# Shaping a nanobody against a peptidase C39-like domain

A phenylalanine in a target loop sits at the heart of this site, with a helical patch on one side and a strand on the other. The target is a peptidase C39-like domain-containing protein from Morganellaceae, and the binder is a nanobody (VHH). All structures and binding effects here are computed, and however plausible, none has been measured.

Target sequence: MTTNHLAFPQSYPRTYEIPGFRESFQKQQKSNWCWIATTAAVTNYYTTTMGLKDKIYWKQCELYDQCVSNSYNNSSCYSLEDNSIHNRTGNPAVAMSHTFIFREKFRYIATGPVLDAVDRNTPPIVGFNFYPTDSTRVIGKHVVTIFGYQEDGKWLIADPNLDEVQFFTPEQLQKMGIFLAEVFYSMPPPFQ

Starting nanobody: QVQLVESGGGLVQAGGSLRLSCAASRRTSSIFGMAWFRQAPGKEREFVAKIQWKSGSTTYGDSVKGRFTISRDKGKNTVYLQMDSLKPEDTAVYYCAAFSLEEGDGTLRARYYWGQGTQVTVSS

This is the structural model for those sequences.
Amino acid sequence: MTTNHLAFPQSYPRTYEIPGFRESFQKQQKSNWCWIATTAAVTNYYTTTMGLKDKIYWKQCELYDQCVSNSYNNSSCYSLEDNSIHNRTGNPAVAMSHTFIFREKFRYIATGPVLDAVDRNTPPIVGFNFYPTDSTRVIGKHVVTIFGYQEDGKWLIADPNLDEVQFFTPEQLQKMGIFLAEVFYSMPPPFQ
Amino acid sequence: QVQLVESGGGLVQAGGSLRLSCAASRRTSSIFGMAWFRQAPGKEREFVAKIQWKSGSTTYGDSVKGRFTISRDKGKNTVYLQMDSLKPEDTAVYYCAAFSLEEGDGTLRARYYWGQGTQVTVSS
Repeated sequence: MTTNHLAFPQSYPRTYEIPGFRESFQKQQKSNWCWIATTAAVTNYYTTTMGLKDKIYWKQCELYDQCVSNSYNNSSCYSLEDNSIHNRTGNPAVAMSHTFIFREKFRYIATGPVLDAVDRNTPPIVGFNFYPTDSTRVIGKHVVTIFGYQEDGKWLIADPNLDEVQFFTPEQLQKMGIFLAEVFYSMPPPFQ
Repeated sequence: QVQLVESGGGLVQAGGSLRLSCAASRRTSSIFGMAWFRQAPGKEREFVAKIQWKSGSTTYGDSVKGRFTISRDKGKNTVYLQMDSLKPEDTAVYYCAAFSLEEGDGTLRARYYWGQGTQVTVSS
């Protein structure tokens, strides 16, 4: 059954925020790097909260280079401009796999598993589709990290394109033409 | 379904070299990458090196960078770890790992396969 007729819950049993995630937030360094910035933030969150001694902190450019099979001579770490050939969209699952934090991806609209991931301190990366007000055509895609929720149904949203945490219910996002399209679940890496 | 068999461990003096091998029991067409991890007694498992299966791109842990080299032989479904300039601190059980990305009906799931480990002991 693929019919989606579920209403989002009007309230949650508690307010919760994943401890320590805010300190790992990263604003995207290039306009198309939301998939890189969210991955870097989540992997560095795991590194920090697990107390890893000899740890790999990913710079966005280093992560990007792993994802696109760049040659040594074409490293994105030497590009300072947004209009560079390195300003590309990409697959969050690939970026997450390179940092050993990818667990699972789903293409459906369900809030329960998202809240469960937050409860377990395993921040999910959530993909949204943007629609114009008078069309069913997708005009954009974006990924953010969900790292908390409030009793009133709002999610705590770390958007790498913005400076501040956003607070919206899924219904509020939907009224703005922003629809949950996919969820990339994370897990701690299998090492210290 | 993938089985990993490590070999090449042993006792070596500080400053010496050792080469570890890890053979996969099946074709690695679904394998995203392979890696080496190590665990010393009483310590947590530590990342050593990884290699992306398709491209050959490599990543190393800071403690081994410049001394260890990961490589692969796609024809033999085998990954290698060349360990040079060994130190007593490199003493550990070394584990081979493989990761695959497996598509299902509307899902994508990571899977990890681990070898049983091979002991490396570096004496002063």

Numbering runs sequentially along each chain and follows no antibody scheme. Each step makes one or more replacements in the reference, the best design so far, which at first is the starting nanobody.

## Lys50Trp

Does the Lys50Trp variant outperform the reference at binding?

Result: No, it is predicted to underperform by a wide margin, and the reference stays.

The binder's Lys50, in CDR2, hydrogen-bonds to the target's Gln66 and His98 and rests against its Phe100. Lysine suits this mixed surface, offering a greasy stem to the ring and a charged tip to the polar groups. Tryptophan is bulky and rigid and probably cannot fill both roles. The variant has no reliable modelled pose, so its contacts are unknown.

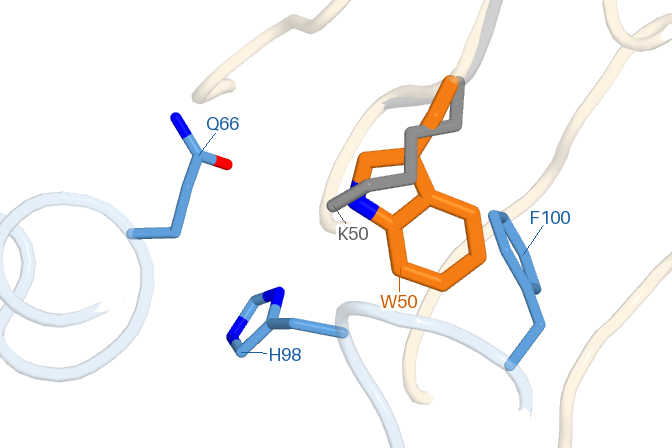
Lys50Trp laid onto the earlier pose near target Gln66, His98 and Phe100, with the old side chain gray, the new one orange and target residues blue. Only one of the repeated predictions is pictured each time, with dashes for its possible hydrogen bonds; only those that persist from model to model count as bonds in the text.

## Ser55Pro/Arg109Trp

How does Ser55Pro/Arg109Trp affect this binder compared with the reference?

Result: It probably underperforms badly, and neither replacement is kept.

The binder's Ser55, in CDR2, only grazes the target's Ser69, while Arg109, in CDR3, lies against the target's Glu104 and forms a salt bridge with it. Tryptophan removes that charge pairing, and proline restricts the backbone of its loop. The variant finds no convincing placement, and either replacement, or both, could be responsible.

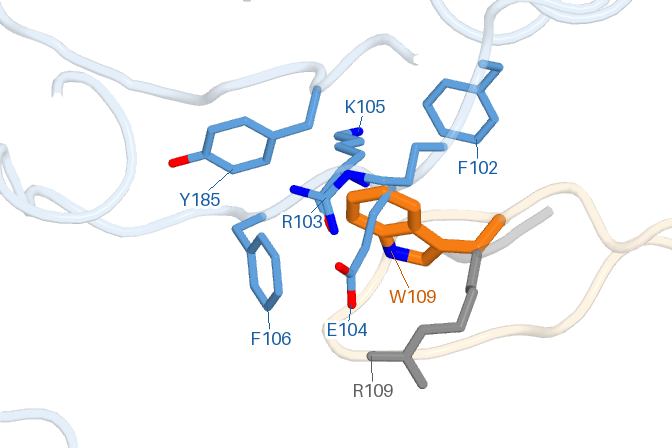
Arg109Trp laid onto the earlier pose beside target Phe102, Arg103, Glu104, Lys105, Phe106 and Tyr185.

## Phe32Ala/Tyr112Lys

Is this binder improved by Phe32Ala/Tyr112Lys?

Result: It appears not; predicted binding worsens sharply, and the pair is dropped.

The binder's Phe32, in CDR1, covers Ser97 and His98 on the target's helix. Its Tyr112, in CDR3, hydrogen-bonds to the backbone of target Phe102 and leans on Met187. Alanine leaves little to cover the helix, and lysine puts a charge where a ring meets nonpolar surface. No dependable pose emerges, and this step cannot divide the loss between them.

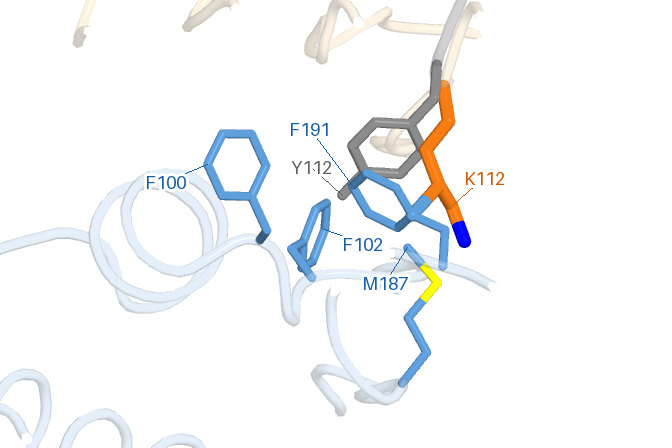
Tyr112Lys near target Phe100, Phe102, Met187 and Phe191.

## Leu101Ile

Would Leu101Ile be a step backward for this binder?

Result: Yes, computed binding becomes much worse, so leucine remains.

The binder's Leu101, in CDR3, sits against the target's Phe102. Isoleucine is equally large and hydrophobic but branches closer to the backbone, which may spoil the fit or alter the loop's shape. With no trustworthy pose for the variant, that remains an inference.

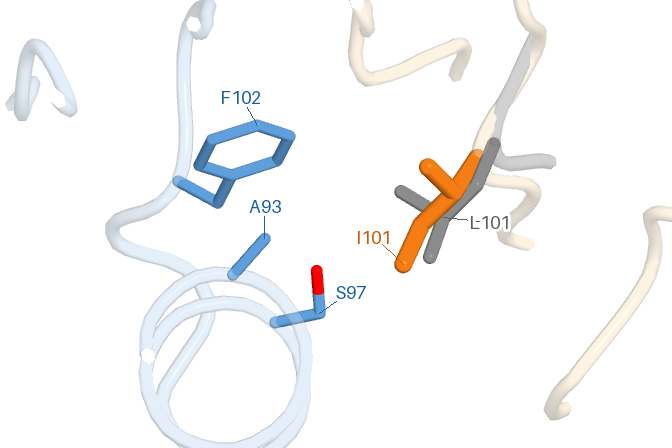
Leu101Ile near target Ala93, Ser97 and Phe102.

## Asp105Gly/Thr107Val

Does the Asp105Gly/Thr107Val variant bind better than the reference?

Result: Yes, it is predicted to outperform it and becomes the new reference.

Both positions are in the binder's CDR3. Position 107 contacts the target's Phe106 before and after, but valine trades threonine's hydroxyl for a methyl group, plausibly a better partner for an aromatic ring. Position 105 has no lasting target contact as either residue, though glycine removes a charge and may let the loop turn more easily. The gain belongs to the pair, since neither is tested alone.

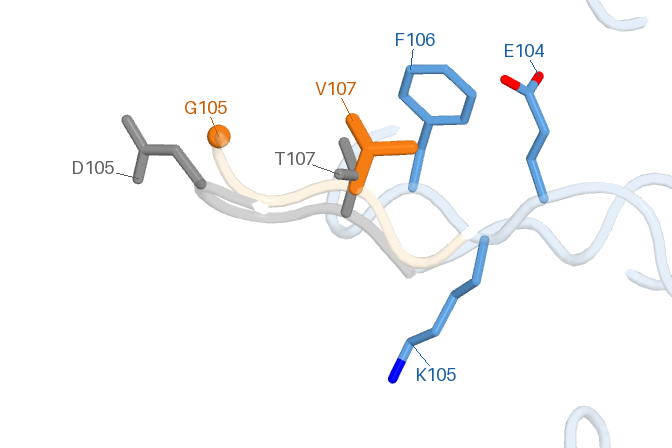
Thr107Val and Asp105Gly near target Glu104, Lys105 and Phe106.

## Gln52Arg

How does Gln52Arg affect binding relative to the reference?

Result: It probably matches the reference and is not carried forward.

In the binder's CDR2, glutamine and arginine both lie against the target's His98, so the added charge finds no new partner. Elsewhere, binder Arg45 loses a backbone hydrogen bond with target Gln192, and binder Lys50 loses its bond to the His98 backbone, with no clear net cost.

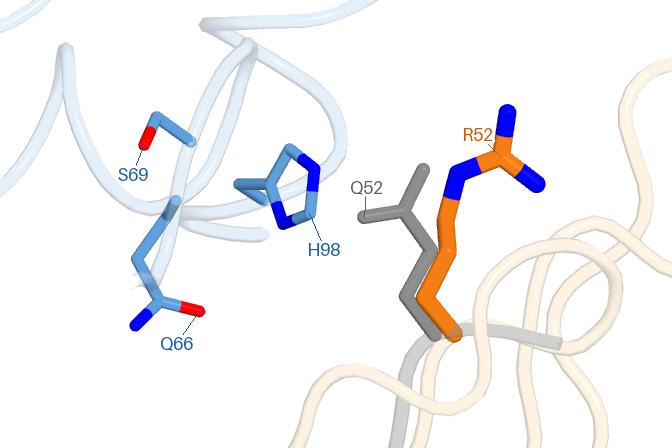
Gln52Arg near target Gln66, Ser69 and His98.

## Gly33Leu

Is this binder improved by Gly33Leu?

Result: It appears so; predicted binding strengthens, and this variant takes over as the reference.

The binder's Gly33, in CDR1, has no side chain and makes no steady contact. Leucine reaches the target's Phe100, apparently filling spare room beside the ring with hydrophobic surface. Binder Gln52 also gains a hydrogen bond to the backbone of target Gln66, which may contribute.

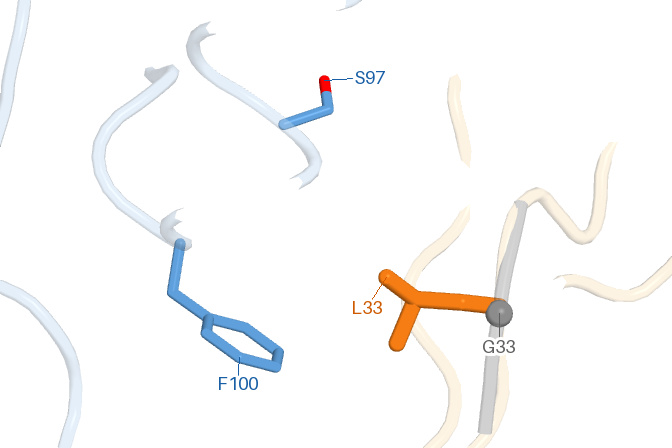
Gly33Leu near target Ser97 and Phe100.

## Gln52Arg with Leu33 present

Would Gln52Arg be a step backward for the current binder?

Result: No, in the predictions it is more like standing still, and glutamine stays.

The binder's Gln52 now bonds to the backbone of target Gln66 as well as resting on His98. Arginine gives up that bond and only brushes His98. The unchanged outcome suggests that these contacts carry little of the interface.

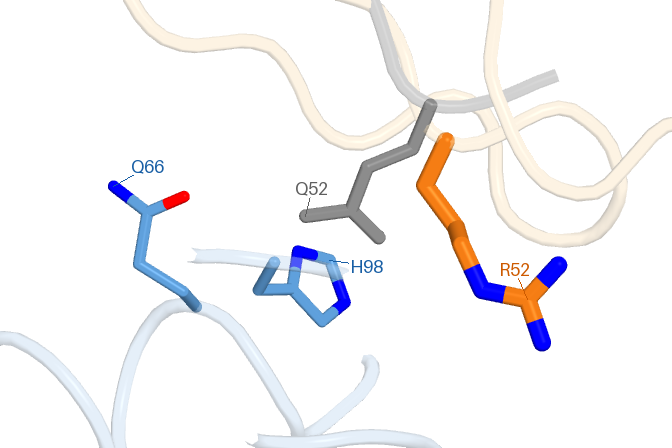
Gln52Arg near target Gln66 and His98.

## Gly106Asp

Does the Gly106Asp variant outperform the reference?

Result: No, they are expected to bind alike, and the reference is unchanged.

The binder's Gly106, in CDR3, skims the target's Lys105 and Arg107. Aspartate gains a backbone-to-backbone hydrogen bond with Arg107 and contacts target Tyr108, but forms no salt bridge. The cost of drawing an acidic group out of water may offset these additions.

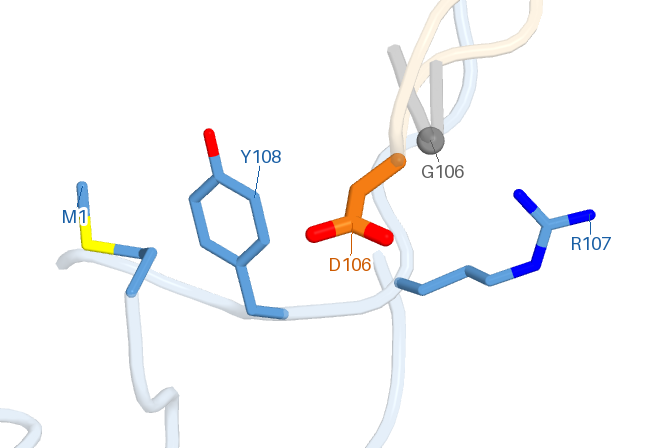
Gly106Asp near target Met1, Arg107 and Tyr108.

## Lys50Gly

How does this binder fare with Lys50Gly, compared with the reference?

Result: It probably falls far short, so lysine is retained.

Glycine removes the binder side chain that bonds to target Gln66 and the His98 backbone and lies along Phe100. The variant cannot be placed with confidence. Since both tryptophan and glycine fare so poorly, bulk alone is an unlikely explanation: the position seems to need lysine's slender reach and polar tip.

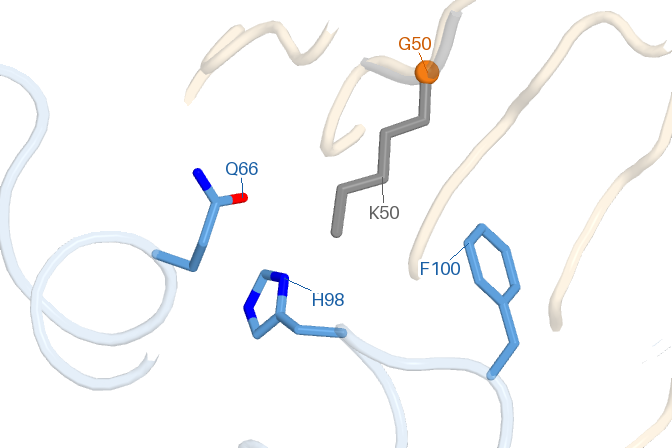
Lys50Gly laid onto the earlier pose near target Gln66, His98 and Phe100.

## Thr58Ala

Is this binder improved by Thr58Ala?

Result: It appears not; predicted binding is about the same, and threonine stays.

Neither residue at this position in the binder's CDR2 keeps contact with the target, so trimming the side chain presumably removes nothing the interface uses.

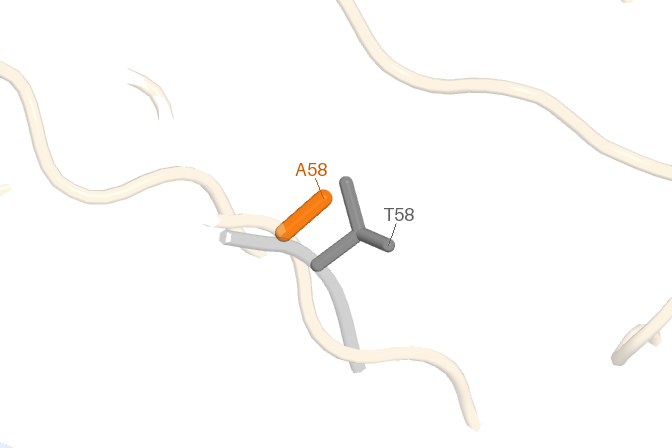
Thr58Ala, with no target residue close enough to be drawn.

## Ser57Ile

Would Ser57Ile set this binder back?

Result: No, modelled binding holds about level, and the replacement is not adopted.

The binder's Ser57, in CDR2, has no persistent contact, whereas isoleucine reaches the target's Ser69. A small polar residue probably offers little reward to a hydrophobic side chain. Meanwhile, binder Phe32 loses touch with target Val94, which may cancel any benefit.

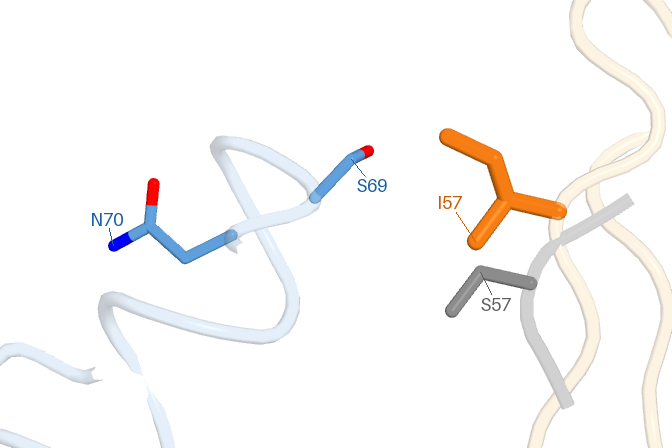
Ser57Ile near target Ser69 and Asn70.

## Tyr112Lys

Does the variant with Tyr112Lys alone outperform the reference?

Result: No, its predicted binding is far weaker, and tyrosine is kept.

In this reference, the binder's Tyr112 hydrogen-bonds to the backbone of target Phe100 and nestles against Met187 and Pro190. Lysine keeps only the Met187 contact. The pose shifts, and binder Phe32 slips off target Val94 and His98, suggesting that the tyrosine helps seat the whole nanobody. This replacement could explain the earlier Phe32Ala/Tyr112Lys loss, though it does not show that alanine is harmless.

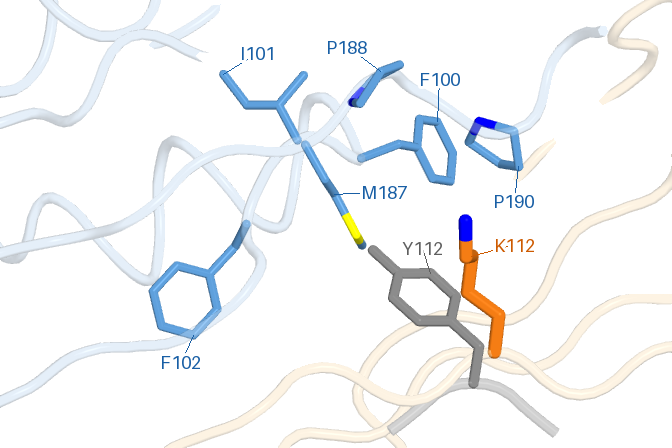
Tyr112Lys near target Phe100, Ile101, Phe102, Met187, Pro188 and Pro190.

## Phe32His

What does Phe32His do to this binder relative to the reference?

Result: It probably underperforms, and phenylalanine remains.

The binder's Phe32 spreads across target Val94, Ser97 and His98. Histidine, smaller and more polar, loses Val94 and scarcely meets the others. Binder Leu33 also loses its contact with target Phe100, and binder Arg45 its backbone bond with target Gln192. The helix seems to prefer a broad, nonpolar ring.

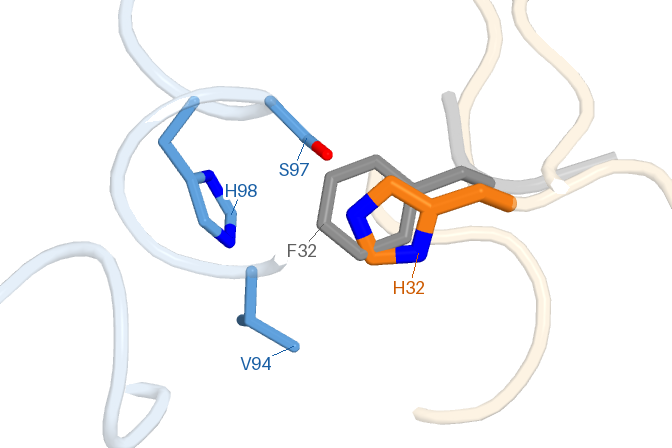
Phe32His near target Val94, Ser97 and His98.

## Phe99Leu

Is this binder improved by Phe99Leu?

Result: It appears so; computed binding improves, and the variant becomes the reference.

The binder's Phe99, in CDR3, touches target Ser97 and Phe102 in the preceding design. Leucine retains only Ser97, and a salt bridge between binder Glu103 and target Arg107 disappears. These contacts do not explain the gain, although a smaller side chain might ease crowding.

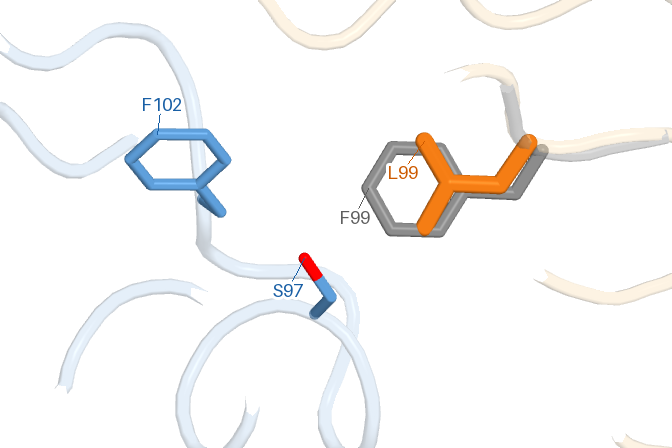
Phe99Leu near target Ser97 and Phe102.

## The final design

The best design overall carries Gly33Leu/Phe99Leu/Asp105Gly/Thr107Val. It is predicted to bind far better than the starting nanobody, and its interface is modelled with confidence.

Final nanobody: QVQLVESGGGLVQAGGSLRLSCAASRRTSSIFLMAWFRQAPGKEREFVAKIQWKSGSTTYGDSVKGRFTISRDKGKNTVYLQMDSLKPEDTAVYYCAALSLEEGGGVLRARYYWGQGTQVTVSS

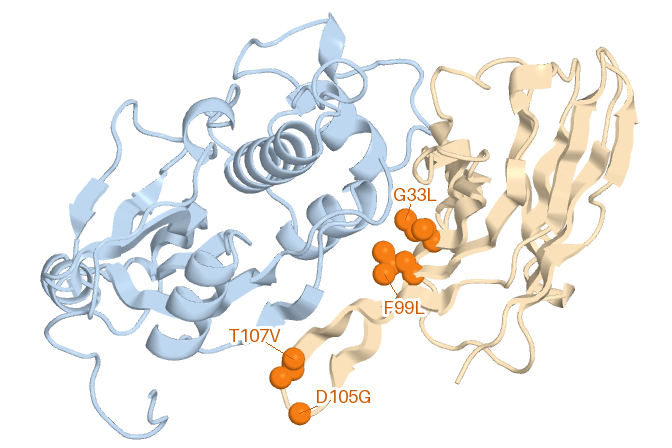
The final complex, with the target pale blue, the binder pale orange and side chains that differ from the start shown as orange spheres.

## What this target wants

The predictions favor hydrophobic cover around the target's Phe100, supplied by binder Leu33, framework Phe37 and Phe47, and the stem of Lys50, whose tip bonds to target Gln66 and His98. They also favor phenylalanine at binder position 32 against the helix, tyrosine at 112 beside target Met187, and leucine at both 99 and 101.

Along the target's strand, binder Leu108 and Ala110 form backbone hydrogen bonds with Lys105 and Arg103, and binder Arg109 pairs with Glu104. These look worth preserving, though none is tested alone. Binder Val107, against target Phe106, is favored in combination with Gly105.

The replacements to avoid, by these predictions, are tryptophan or glycine at binder position 50, lysine at 112, histidine at 32, isoleucine at 101 and the Ser55Pro/Arg109Trp pair. Those tried at 52, 57, 58 and 106 make little predicted difference, even when they add contacts.